# Reading a Binder Against a DUF1311 Domain-Containing Protein from Francisellaceae

Target sequence: MKRLLLVTLFLPFFSFANECNEGNTYEINQCLKAKIEESNKAIDKIQNHNTKEFKELRDKICQNVSDVYKGGSFQSISYGNCVISLSNWYIEQTKV

Starting binder: QSSELESLKKNFRQFARDFFRSQFRMMERYLKSNSSSSDGSEEDEEEFESLEALAENDESFDRLIKELFSEEEVEALLRLVERVRAERASQ

A model of the two together, with the target as the first chain:
Amino acid sequence: MKRLLLVTLFLPFFSFANECNEGNTYEINQCLKAKIEESNKAIDKIQNHNTKEFKELRDKICQNVSDVYKGGSFQSISYGNCVISLSNWYIEQTKV
Amino acid sequence: QSSELESLKKNFRQFARDFFRSQFRMMERYLKSNSSSSDGSEEDEEEFESLEALAENDESFDRLIKELFSEEEVEALLRLVERVRAERASQ
Repeated sequence: MKRLLLVTLFLPFFSFANECNEGNTYEINQCLKAKIEESNKAIDKIQNHNTKEFKELRDKICQNVSDVYKGGSFQSISYGNCVISLSNWYIEQTKV
Repeated sequence: QSSELESLKKNFRQFARDFFRSQFRMMERYLKSNSSSSDGSEEDEEEFESLEALAENDESFDRLIKELFSEEEVEALLRLVERVRAERASQ
């Protein structure tokens, strides 16, 4: 019983499955850069007329989100996580 | 129809809540890791707990969403998803 709760508490490791949550700031930002590139390639692969509009909305939304952390090193991390997460959400919602 | 838009709104709201929780927990771990060579600040932990509490309360979270996510940009995003779904369904 209590061991199941411990596994649940370690689920934050699993729940943060974007893999860009370990290491120092430089390592996190390098991971985010790679993941953003992957997300953009996945969106471009769909090749629909709406890709440009999505990217413009995503970037505006994520800039606003990241501004909560303005002036700190977490601002770029928040922006990158937002771009990746929102892009994945969009792909999932538009999948056939 | 309009129920699809309402379903998308609920889905986005849940996405935003999960995202904010994840960001708060990641920031907490990041700050603890950076200060692990010395004692961490308890005041920083109280601030993070405060932000987490905002995400758990529906009224506080609704205000947070309105401040962080422009209603116009979110609505445009949701209508874009509807349009893309309709285009793909017609293929």

Structures and binding outcomes alike are computed here, the outcomes being judged from the interfaces of predicted structures, and nothing has been measured.

## Round 1: E47V and R88L

The starting design is the first template. In the binder's helix 2, E47V swaps an acidic side chain for a small hydrophobic one; E47 has no steady contact with the target. Near the end of helix 4, R88L removes a positive charge. R88 hydrogen-bonds to the backbone of target T94 and lies against target V96.

Predicted affinity for the target after E47V with R88L: improved. Both replacements carry forward into the template.

V47 now rests on target V68 and Y69, while L88 only grazes T94. A hydrophobic side chain plausibly suits V68 and Y69 better than a charged one, but the two replacements arrive together, so neither can claim the gain.

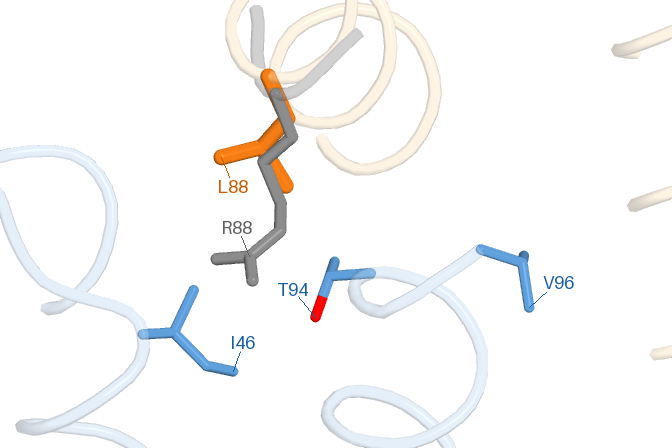
Close-up of R88L, with the old side chain in gray, the new one in orange and target residues I46, T94 and V96 in blue. In every panel, a dashed line is a polar contact in that particular model; the description keeps to bonds found in a majority of the models.

## Round 2: V47M and R83S

V47M lengthens the side chain that meets target V68 and Y69. R83S, in helix 4, shortens an arginine that forms a salt bridge with target E53.

In silico, V47M with R83S should not alter affinity for the target. The template stays as it was.

M47 keeps Y69 but loses V68, and S83 merely brushes target N50, so the salt bridge is gone. Elsewhere, binder L8 reaches target W89 and Q93, and binder F20 reaches V65. These new hydrophobic contacts may offset what is lost, though that is an inference.

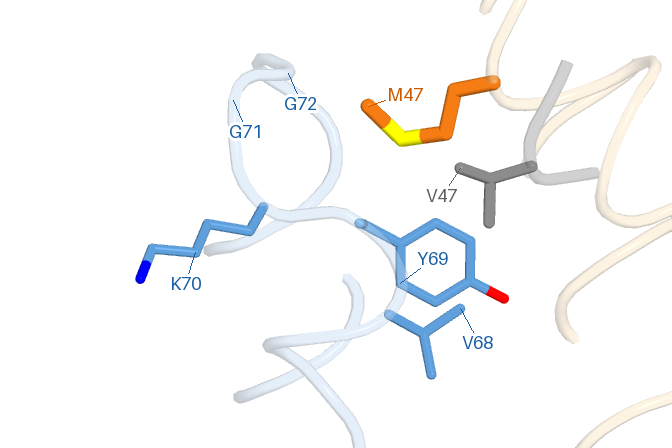
Close-up of V47M, with target residues V68, Y69, K70, G71 and G72.

## Round 3: Q23N and V81T

Q23, in helix 1, touches target F74 and hydrogen-bonds to S78; Q23N shortens it while keeping the amide. V81, in helix 4, lies against target W89, Y90 and Q93; V81T makes it more polar at nearly the same size.

The predicted change in binding for Q23N with V81T is none, and the template is kept.

N23 hydrogen-bonds to target Y69 and S78 but gives up F74. T81 holds all three of its neighbors. Both replacements are modest in size and chemistry, which probably explains why little shifts.

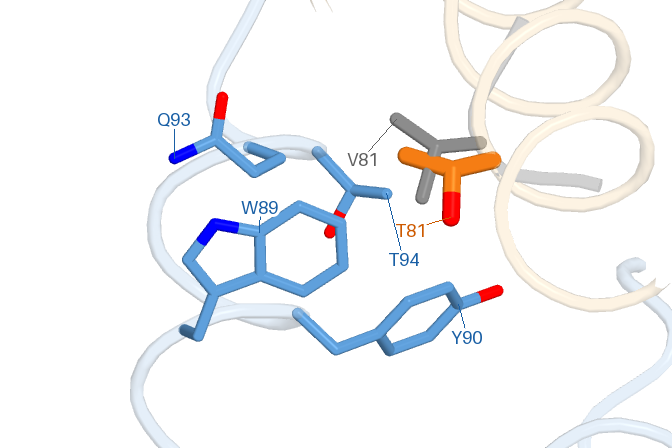
Close-up of V81T, with target residues W89, Y90, Q93 and T94.

## Round 4: R83E and R85Y

Both replacements fall in helix 4. R83E reverses the charge of the residue that forms a salt bridge with target E53. R85Y trades a second arginine for an aromatic; R85 hydrogen-bonds to target Q93, at both its backbone and its side chain.

If we introduce R83E with R85Y, what we should see, according to the prediction, is looser binding. The template does not change.

E83 hydrogen-bonds to target N50 but now sits close to E53, another negative charge. Y85 keeps the bond to the Q93 backbone and rests against that residue. Repulsion between the two acids is a likely contributor, although R85Y came along and its share is unknown.

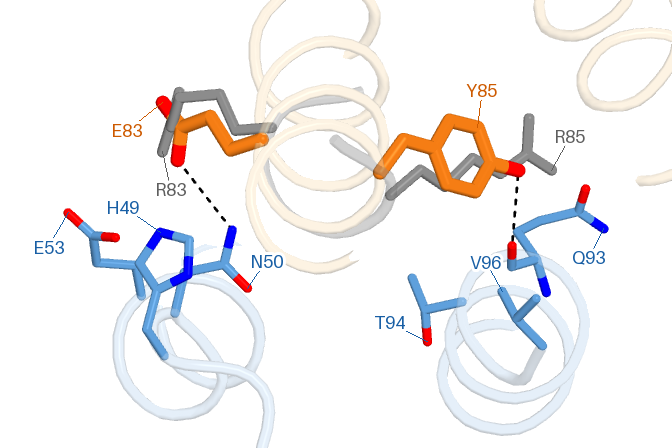
Close-up of R83E and R85Y, with target residues H49, N50, E53, Q93, T94 and V96.

## Round 5: F19Y and E73I

F19, in the middle of helix 1, is surrounded by target V65, N81, C82 and S85; F19Y adds a hydroxyl to its ring. E73, at the start of helix 4, touches target L57, K60 and I61; E73I exchanges its charge for a branched hydrophobic side chain.

Benchmarked against the template, the F19Y and E73I variant ranks equally for predicted binding. The template stands.

Y19 hydrogen-bonds to the backbone of target S78 and keeps N81, C82 and S85, but not V65. I73 keeps all three of its neighbors. Tyrosine retains the aromatic ring, which may be why it is accepted here.

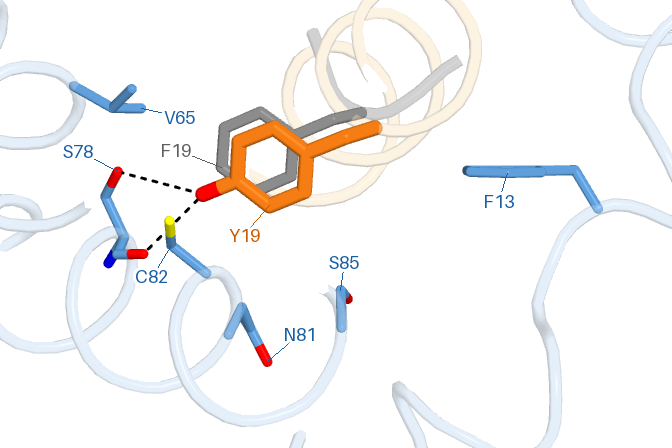
Close-up of F19Y, with target residues F13, V65, S78, N81, C82 and S85.

## Round 6: V47W and F69Y

V47W puts a large aromatic where valine meets target V68 and Y69. F69Y adds a hydroxyl to a binder residue in the loop before helix 4, where F69 lies against target I61 and V65.

Predicted affinity for the target after V47W with F69Y: unchanged. Neither replacement is carried forward.

W47 holds on to target Y69 but not V68, so extra size brings no wider contact. The binder's new tyrosine still rests on I61 and V65, as expected if its ring does most of the work.

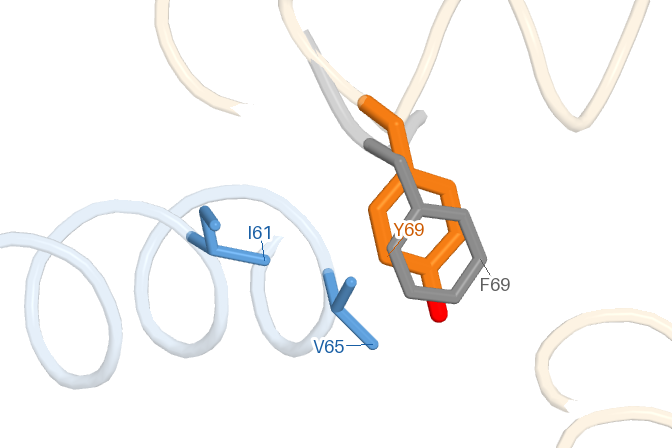
Close-up of F69Y, with target residues I61 and V65.

## Round 7: D39P and V74S

D39, early in helix 2, has no steady contact with the target, and D39P makes it a rigid proline. V74, in helix 4, just skims target I61, and V74S makes it small and polar.

In silico, D39P with V74S should not alter affinity for the target, so the template is retained.

P39 comes within slight reach of target S73, and S74 skims I61 as valine did. Neither position has much contact to lose, which probably accounts for the flat result.

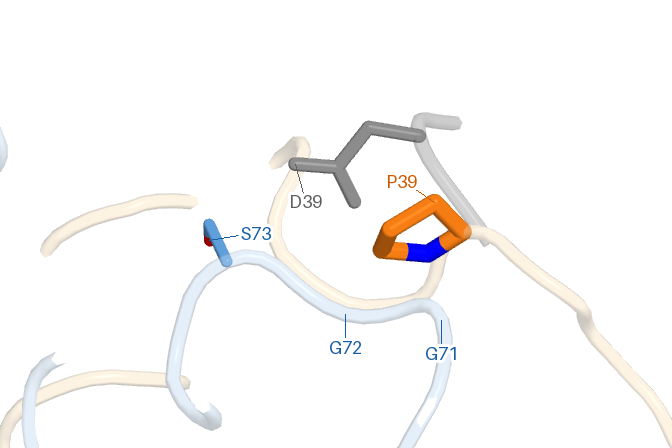
Close-up of D39P, the old binder laid onto the new pose, with target residues G71, G72 and S73.

## Round 8: E43S and L88N

E43, in helix 2, grazes target G71, and E43S removes its charge and most of its length. L88, introduced in round 1, grazes target T94, and L88N makes it polar.

The predicted change in binding for E43S with L88N is none. The template keeps E43 and L88.

S43 has no steady contact. N88 hydrogen-bonds to the backbone of T94 and touches V96, the same two target residues that R88 used in the starting design. The contacts do not explain why this brings no predicted gain.

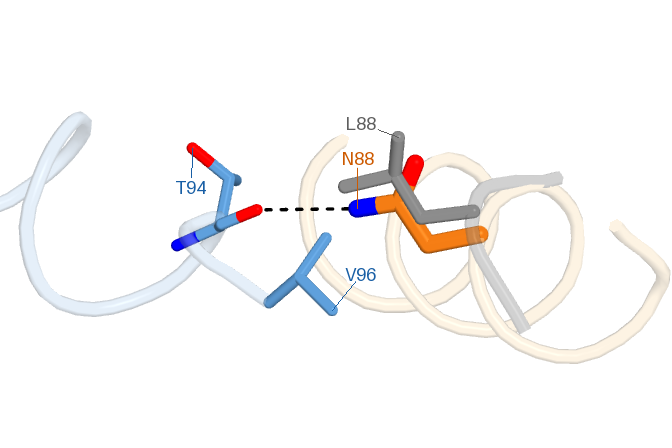
Close-up of L88N, with target residues T94 and V96.

## Round 9: Q23Y and V81L

Q23Y replaces the amide that touches target F74 and hydrogen-bonds to S78 with a larger aromatic. V81L extends the hydrophobic side chain lying against target W89, Y90 and Q93.

If we introduce Q23Y with V81L, the prediction is that we will see steady binding. The template is unchanged.

Y23 meets target Y69 and S78, and it keeps a hydrogen bond to S78. L81 retains all three neighbors, yet binder L77 and L78 lose their contact with W89. Tyrosine can both pack and hydrogen-bond, which may be why it substitutes for glutamine without a predicted penalty.

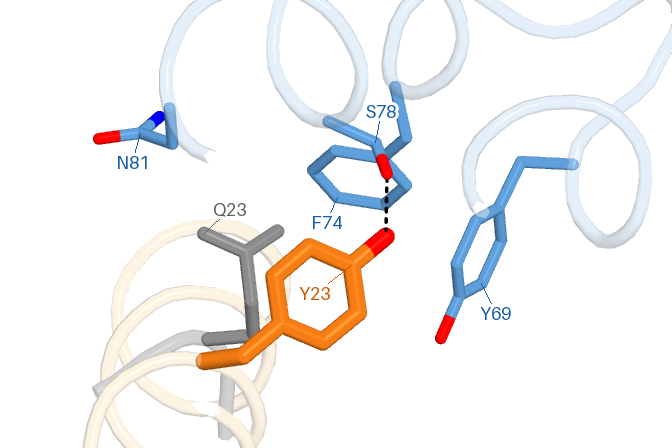
Close-up of Q23Y, with target residues Y69, F74, S78 and N81.

## Round 10: D39N and E73F

D39N neutralizes a helix 2 residue that has no steady target contact. E73F replaces the acid touching target L57, K60 and I61 with a large aromatic.

Benchmarked against the template, the D39N and E73F variant ranks equally for predicted binding. The template remains.

N39 grazes target T25 and S73. F73 keeps L57, K60 and I61. A hydrophobic ring suits L57 and I61, while the acid suits the positive K60; the two may roughly balance.

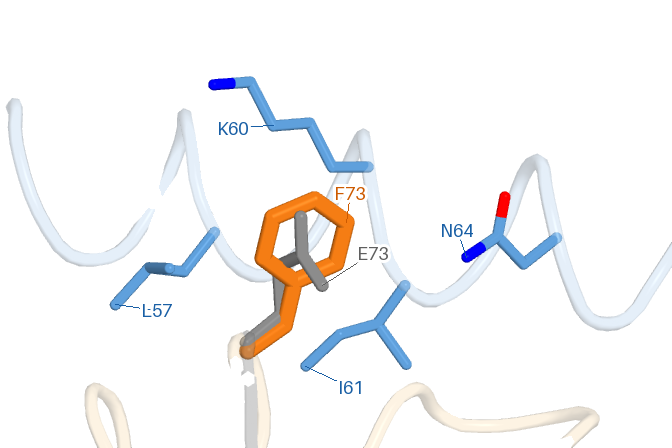
Close-up of E73F, with target residues L57, K60, I61 and N64.

## Round 11: F19Y and V74F

F19Y returns at the helix 1 position surrounded by target V65, N81, C82 and S85. This time it is paired with V74F, which enlarges a helix 4 residue that only skims target I61.

Predicted affinity for the target after F19Y with V74F: reduced. The template is kept.

Y19 holds all four neighbors and hydrogen-bonds to the backbone of S78 and C82. The binder's new F74 finds no steady contact, and nearby E73 loses target L57 and I61. Since F19Y brought no predicted loss beside E73I in round 5, suspicion falls on the bulk of V74F, but no round tests it alone.

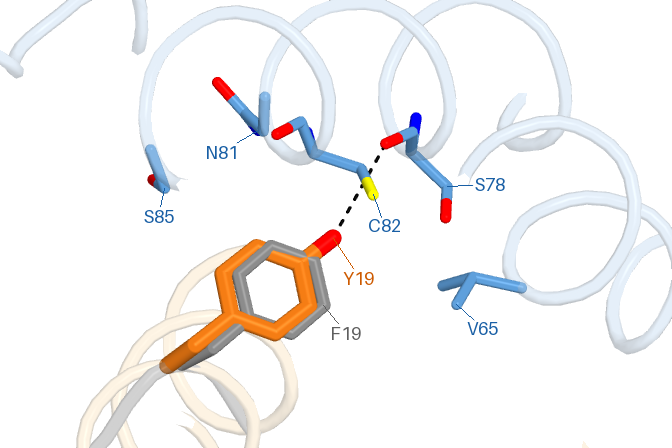
Close-up of F19Y, with target residues V65, S78, N81, C82 and S85.

## Round 12: Q23L and M26Q

Both replacements lie in helix 1. Q23L makes the residue that touches target F74 and hydrogen-bonds to S78 hydrophobic. M26Q makes polar a residue that lies against target N21, F74 and N81.

In silico, Q23L with M26Q should not alter affinity for the target. The template carries on with Q23 and M26.

L23 touches target Y69, F74 and S78. Q26 hydrogen-bonds to N81 and to the backbone of C20, staying on N21 but leaving F74. Hydrophobic contact rises at one position as polar contact rises at the other, a plausible reason for the even result.

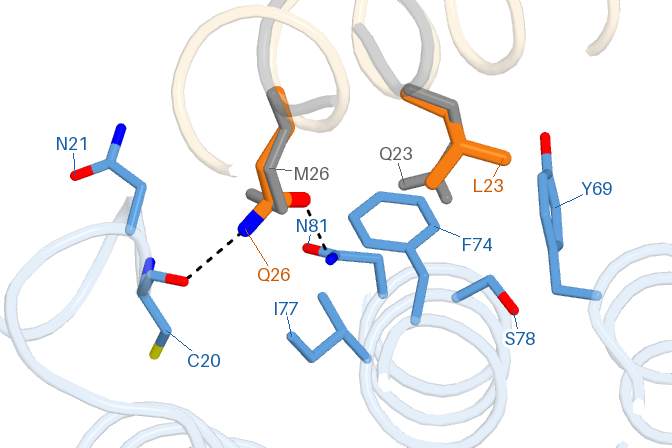
Close-up of M26Q and Q23L, with target residues C20, N21, Y69, F74, I77, S78 and N81.

## Round 13: D44H and R85I

D44, in helix 2, touches target G72 and hydrogen-bonds to the backbone of S73; D44H replaces it with a ring. R85I removes the helix 4 arginine that hydrogen-bonds to the backbone and side chain of target Q93.

The predicted change in binding for D44H with R85I is none, and the template stays in place.

H44 has no steady contact, and I85 rests on Q93 without a hydrogen bond. Meanwhile binder R83 and E87 gain hydrogen bonds to target N50 and N48, which may compensate.

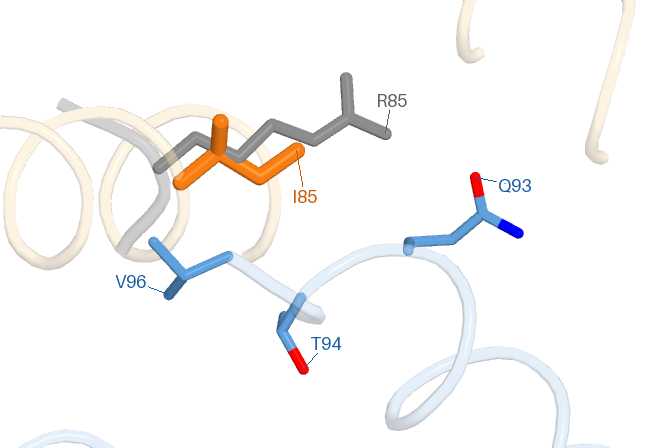
Close-up of R85I, with target residues Q93, T94 and V96.

## Round 14: A76G and L88Y

A76, in helix 4, sits against target L57, and A76G strips away its small side chain. L88Y enlarges the residue that grazes target T94 and gives it a hydroxyl.

If we introduce A76G with L88Y, the prediction is that we will see steady binding. Neither enters the template.

G76 only skims L57. Y88 hydrogen-bonds to target N48 and lies against V96. What tyrosine gains may cancel what glycine gives up, though the round cannot separate them.

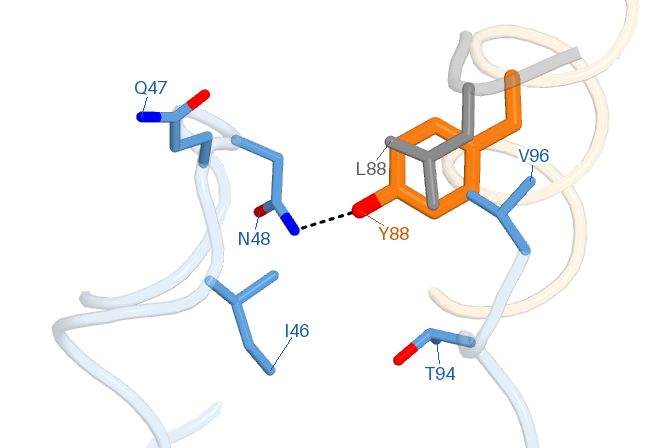
Close-up of L88Y, with target residues I46, Q47, N48, T94 and V96.

## Round 15: E43Y and S70T

E43Y places an aromatic in helix 2 where the acid grazes target G71. S70T adds a methyl group to a loop residue that grazes target N64.

Benchmarked against the template, the E43Y and S70T variant ranks equally for predicted binding. The template is retained.

Neither Y43 nor T70 makes a steady contact. A larger side chain can add little directly if it does not meet the target, which is probably the case here.

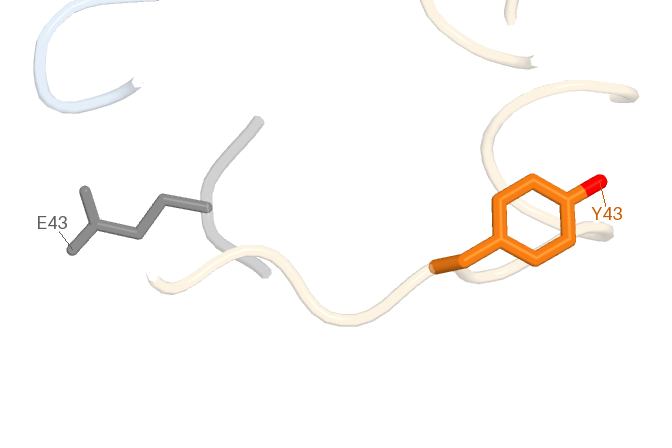
Close-up of E43Y, the old binder laid onto the new pose, with no target residue close enough to be drawn.

## Round 16: N11S and S37P

N11, in helix 1, hydrogen-bonds to target W89 and Q93, and N11S shortens it. S37, in the loop before helix 2, has no steady target contact, and S37P makes it rigid.

Predicted affinity for the target after N11S with S37P: unchanged. The template does not move.

S11 keeps both hydrogen bonds, and P37 remains without contact. Serine is still polar, which likely lets it stand in for asparagine.

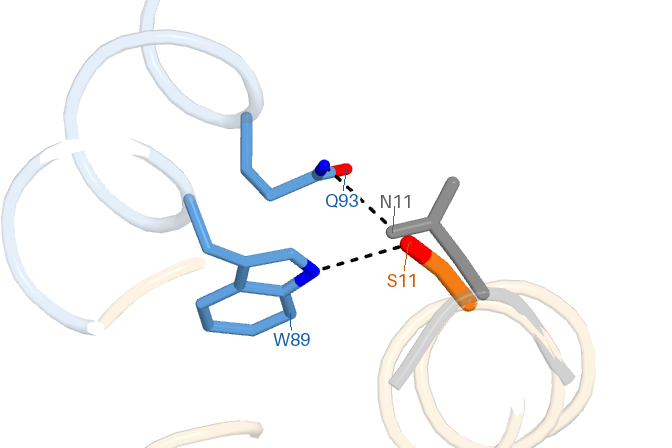
Close-up of N11S, with target residues W89 and Q93.

## Round 17: L51R and R83K

L51, in helix 2, lies against target Y69, and L51R gives it length and charge. R83K keeps the positive charge in helix 4, where R83 forms a salt bridge with target E53.

In silico, L51R with R83K should not alter affinity for the target. The template keeps L51 and R83.

R51 merely grazes target V68. K83 grazes N50 and no longer pairs with E53. Contact is lost at both places, so the contacts do not explain why the prediction holds level.

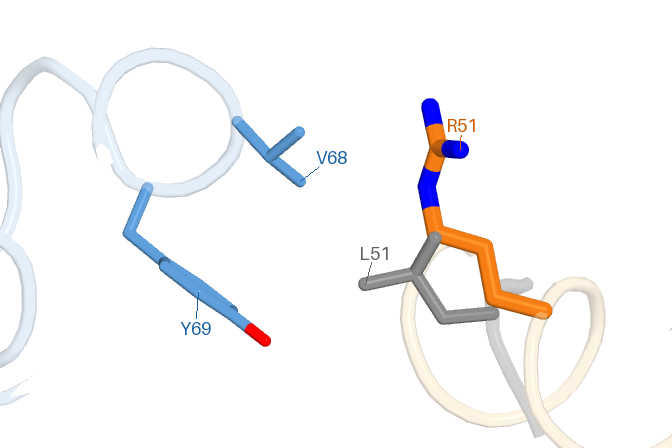
Close-up of L51R, with target residues V68 and Y69.

## Round 18: S22K and M26S

Helix 1 takes both replacements. S22K adds a positive charge where serine has no steady target contact. M26S shortens the methionine lying against target N21, F74 and N81.

The predicted change in binding for S22K with M26S is an increase. Both join E47V and R88L in the template.

K22 still has no steady contact, and S26 only grazes the three residues that M26 touched. In helix 2, however, binder D44 gains a hydrogen bond to target S73 and contact with F74, and E43 touches G71. Those gains may contribute, but the direct contacts of the new residues do not explain the result, and the pair cannot be separated.

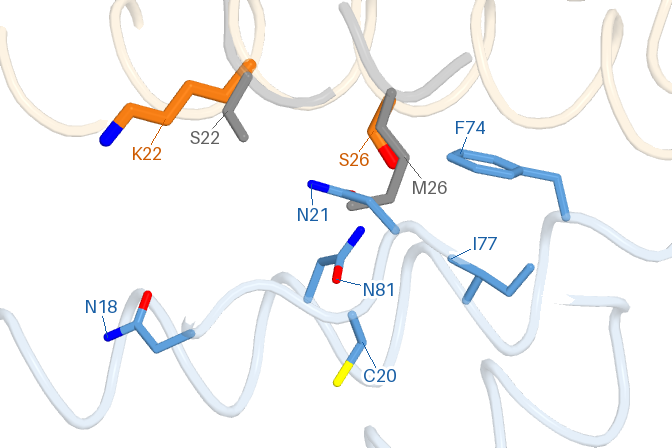
Close-up of M26S and S22K, with target residues N18, C20, N21, F74, I77 and N81.

## Round 19: G40A and E73L

G40, in helix 2, grazes target G71, G72 and S73, and G40A adds a methyl group. E73 touches target K60 and I61, forms a salt bridge with K60 and hydrogen-bonds to N64; E73L makes it hydrophobic.

If we introduce G40A with E73L, the prediction is that we will see steady binding. The template stays as round 18 left it.

A40 grazes only S73. L73 keeps K60 and I61 but gives up the salt bridge and the hydrogen bond. As with isoleucine and phenylalanine, retained hydrophobic contact may make up for the lost charge.

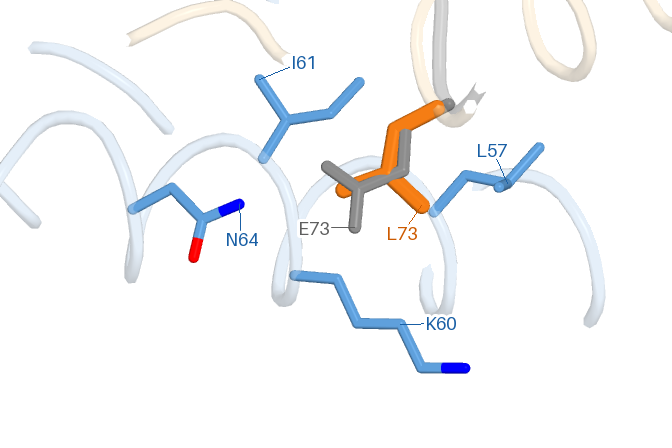
Close-up of E73L, with target residues L57, K60, I61 and N64.

## The best design

The template from round 18 is the overall best. It carries E47V, R88L, S22K and M26S, and it is predicted to bind better than the starting design.

Best design: QSSELESLKKNFRQFARDFFRKQFRSMERYLKSNSSSSDGSEEDEEVFESLEALAENDESFDRLIKELFSEEEVEALLRLVERVRAELASQ

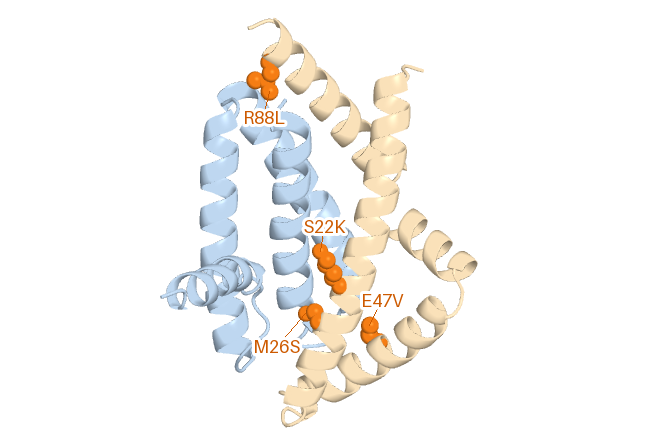
The whole final complex, with the target in pale blue, the binder in pale orange and the side chains that differ from the start as orange spheres.

## What this target wants from a binder

The modelled interface is built on hydrophobic contact. In binder helix 1, F12, F15 and F19 line up against target W89, L86, S85, C82 and V65, while M27 and Y30 cover F74. In helix 4, L77, L78, L80 and V81 meet F54, W89 and Y90. Most of these positions were never varied, so their importance is read from contacts alone. Where changes were made, the predictions tolerate threonine or leucine at 81 and tyrosine at 69. Tyrosine at 19 held level in one pairing and fell in another.

Around this core, polar side chains find partners: N11 and R85 with target Q93, Q23 with S78, D44 with S73, and E73 with K60. Several are replaceable in the predictions. Position 23 accepts asparagine, tyrosine or leucine, and position 73 accepts isoleucine, phenylalanine or leucine.

At position 47, next to target V68 and Y69, the predictions favor a hydrophobic residue over glutamate, with valine, methionine and tryptophan ranking alike. That preference keeps some doubt, because E47V came with R88L. Position 88 is similarly permissive among leucine, asparagine and tyrosine. Serine at 26 came with lysine at 22, so the pair is best kept together until each is tested alone.

Two things are best avoided. One is an acid at position 83, facing target E53: serine and lysine there held level, while glutamate, paired with R85Y, was predicted to weaken binding. The other is a bulky aromatic at position 74, which gained no contact and coincided with a predicted loss, whereas serine there did no predicted harm. Both cautions come from paired replacements, so they are leads rather than rules.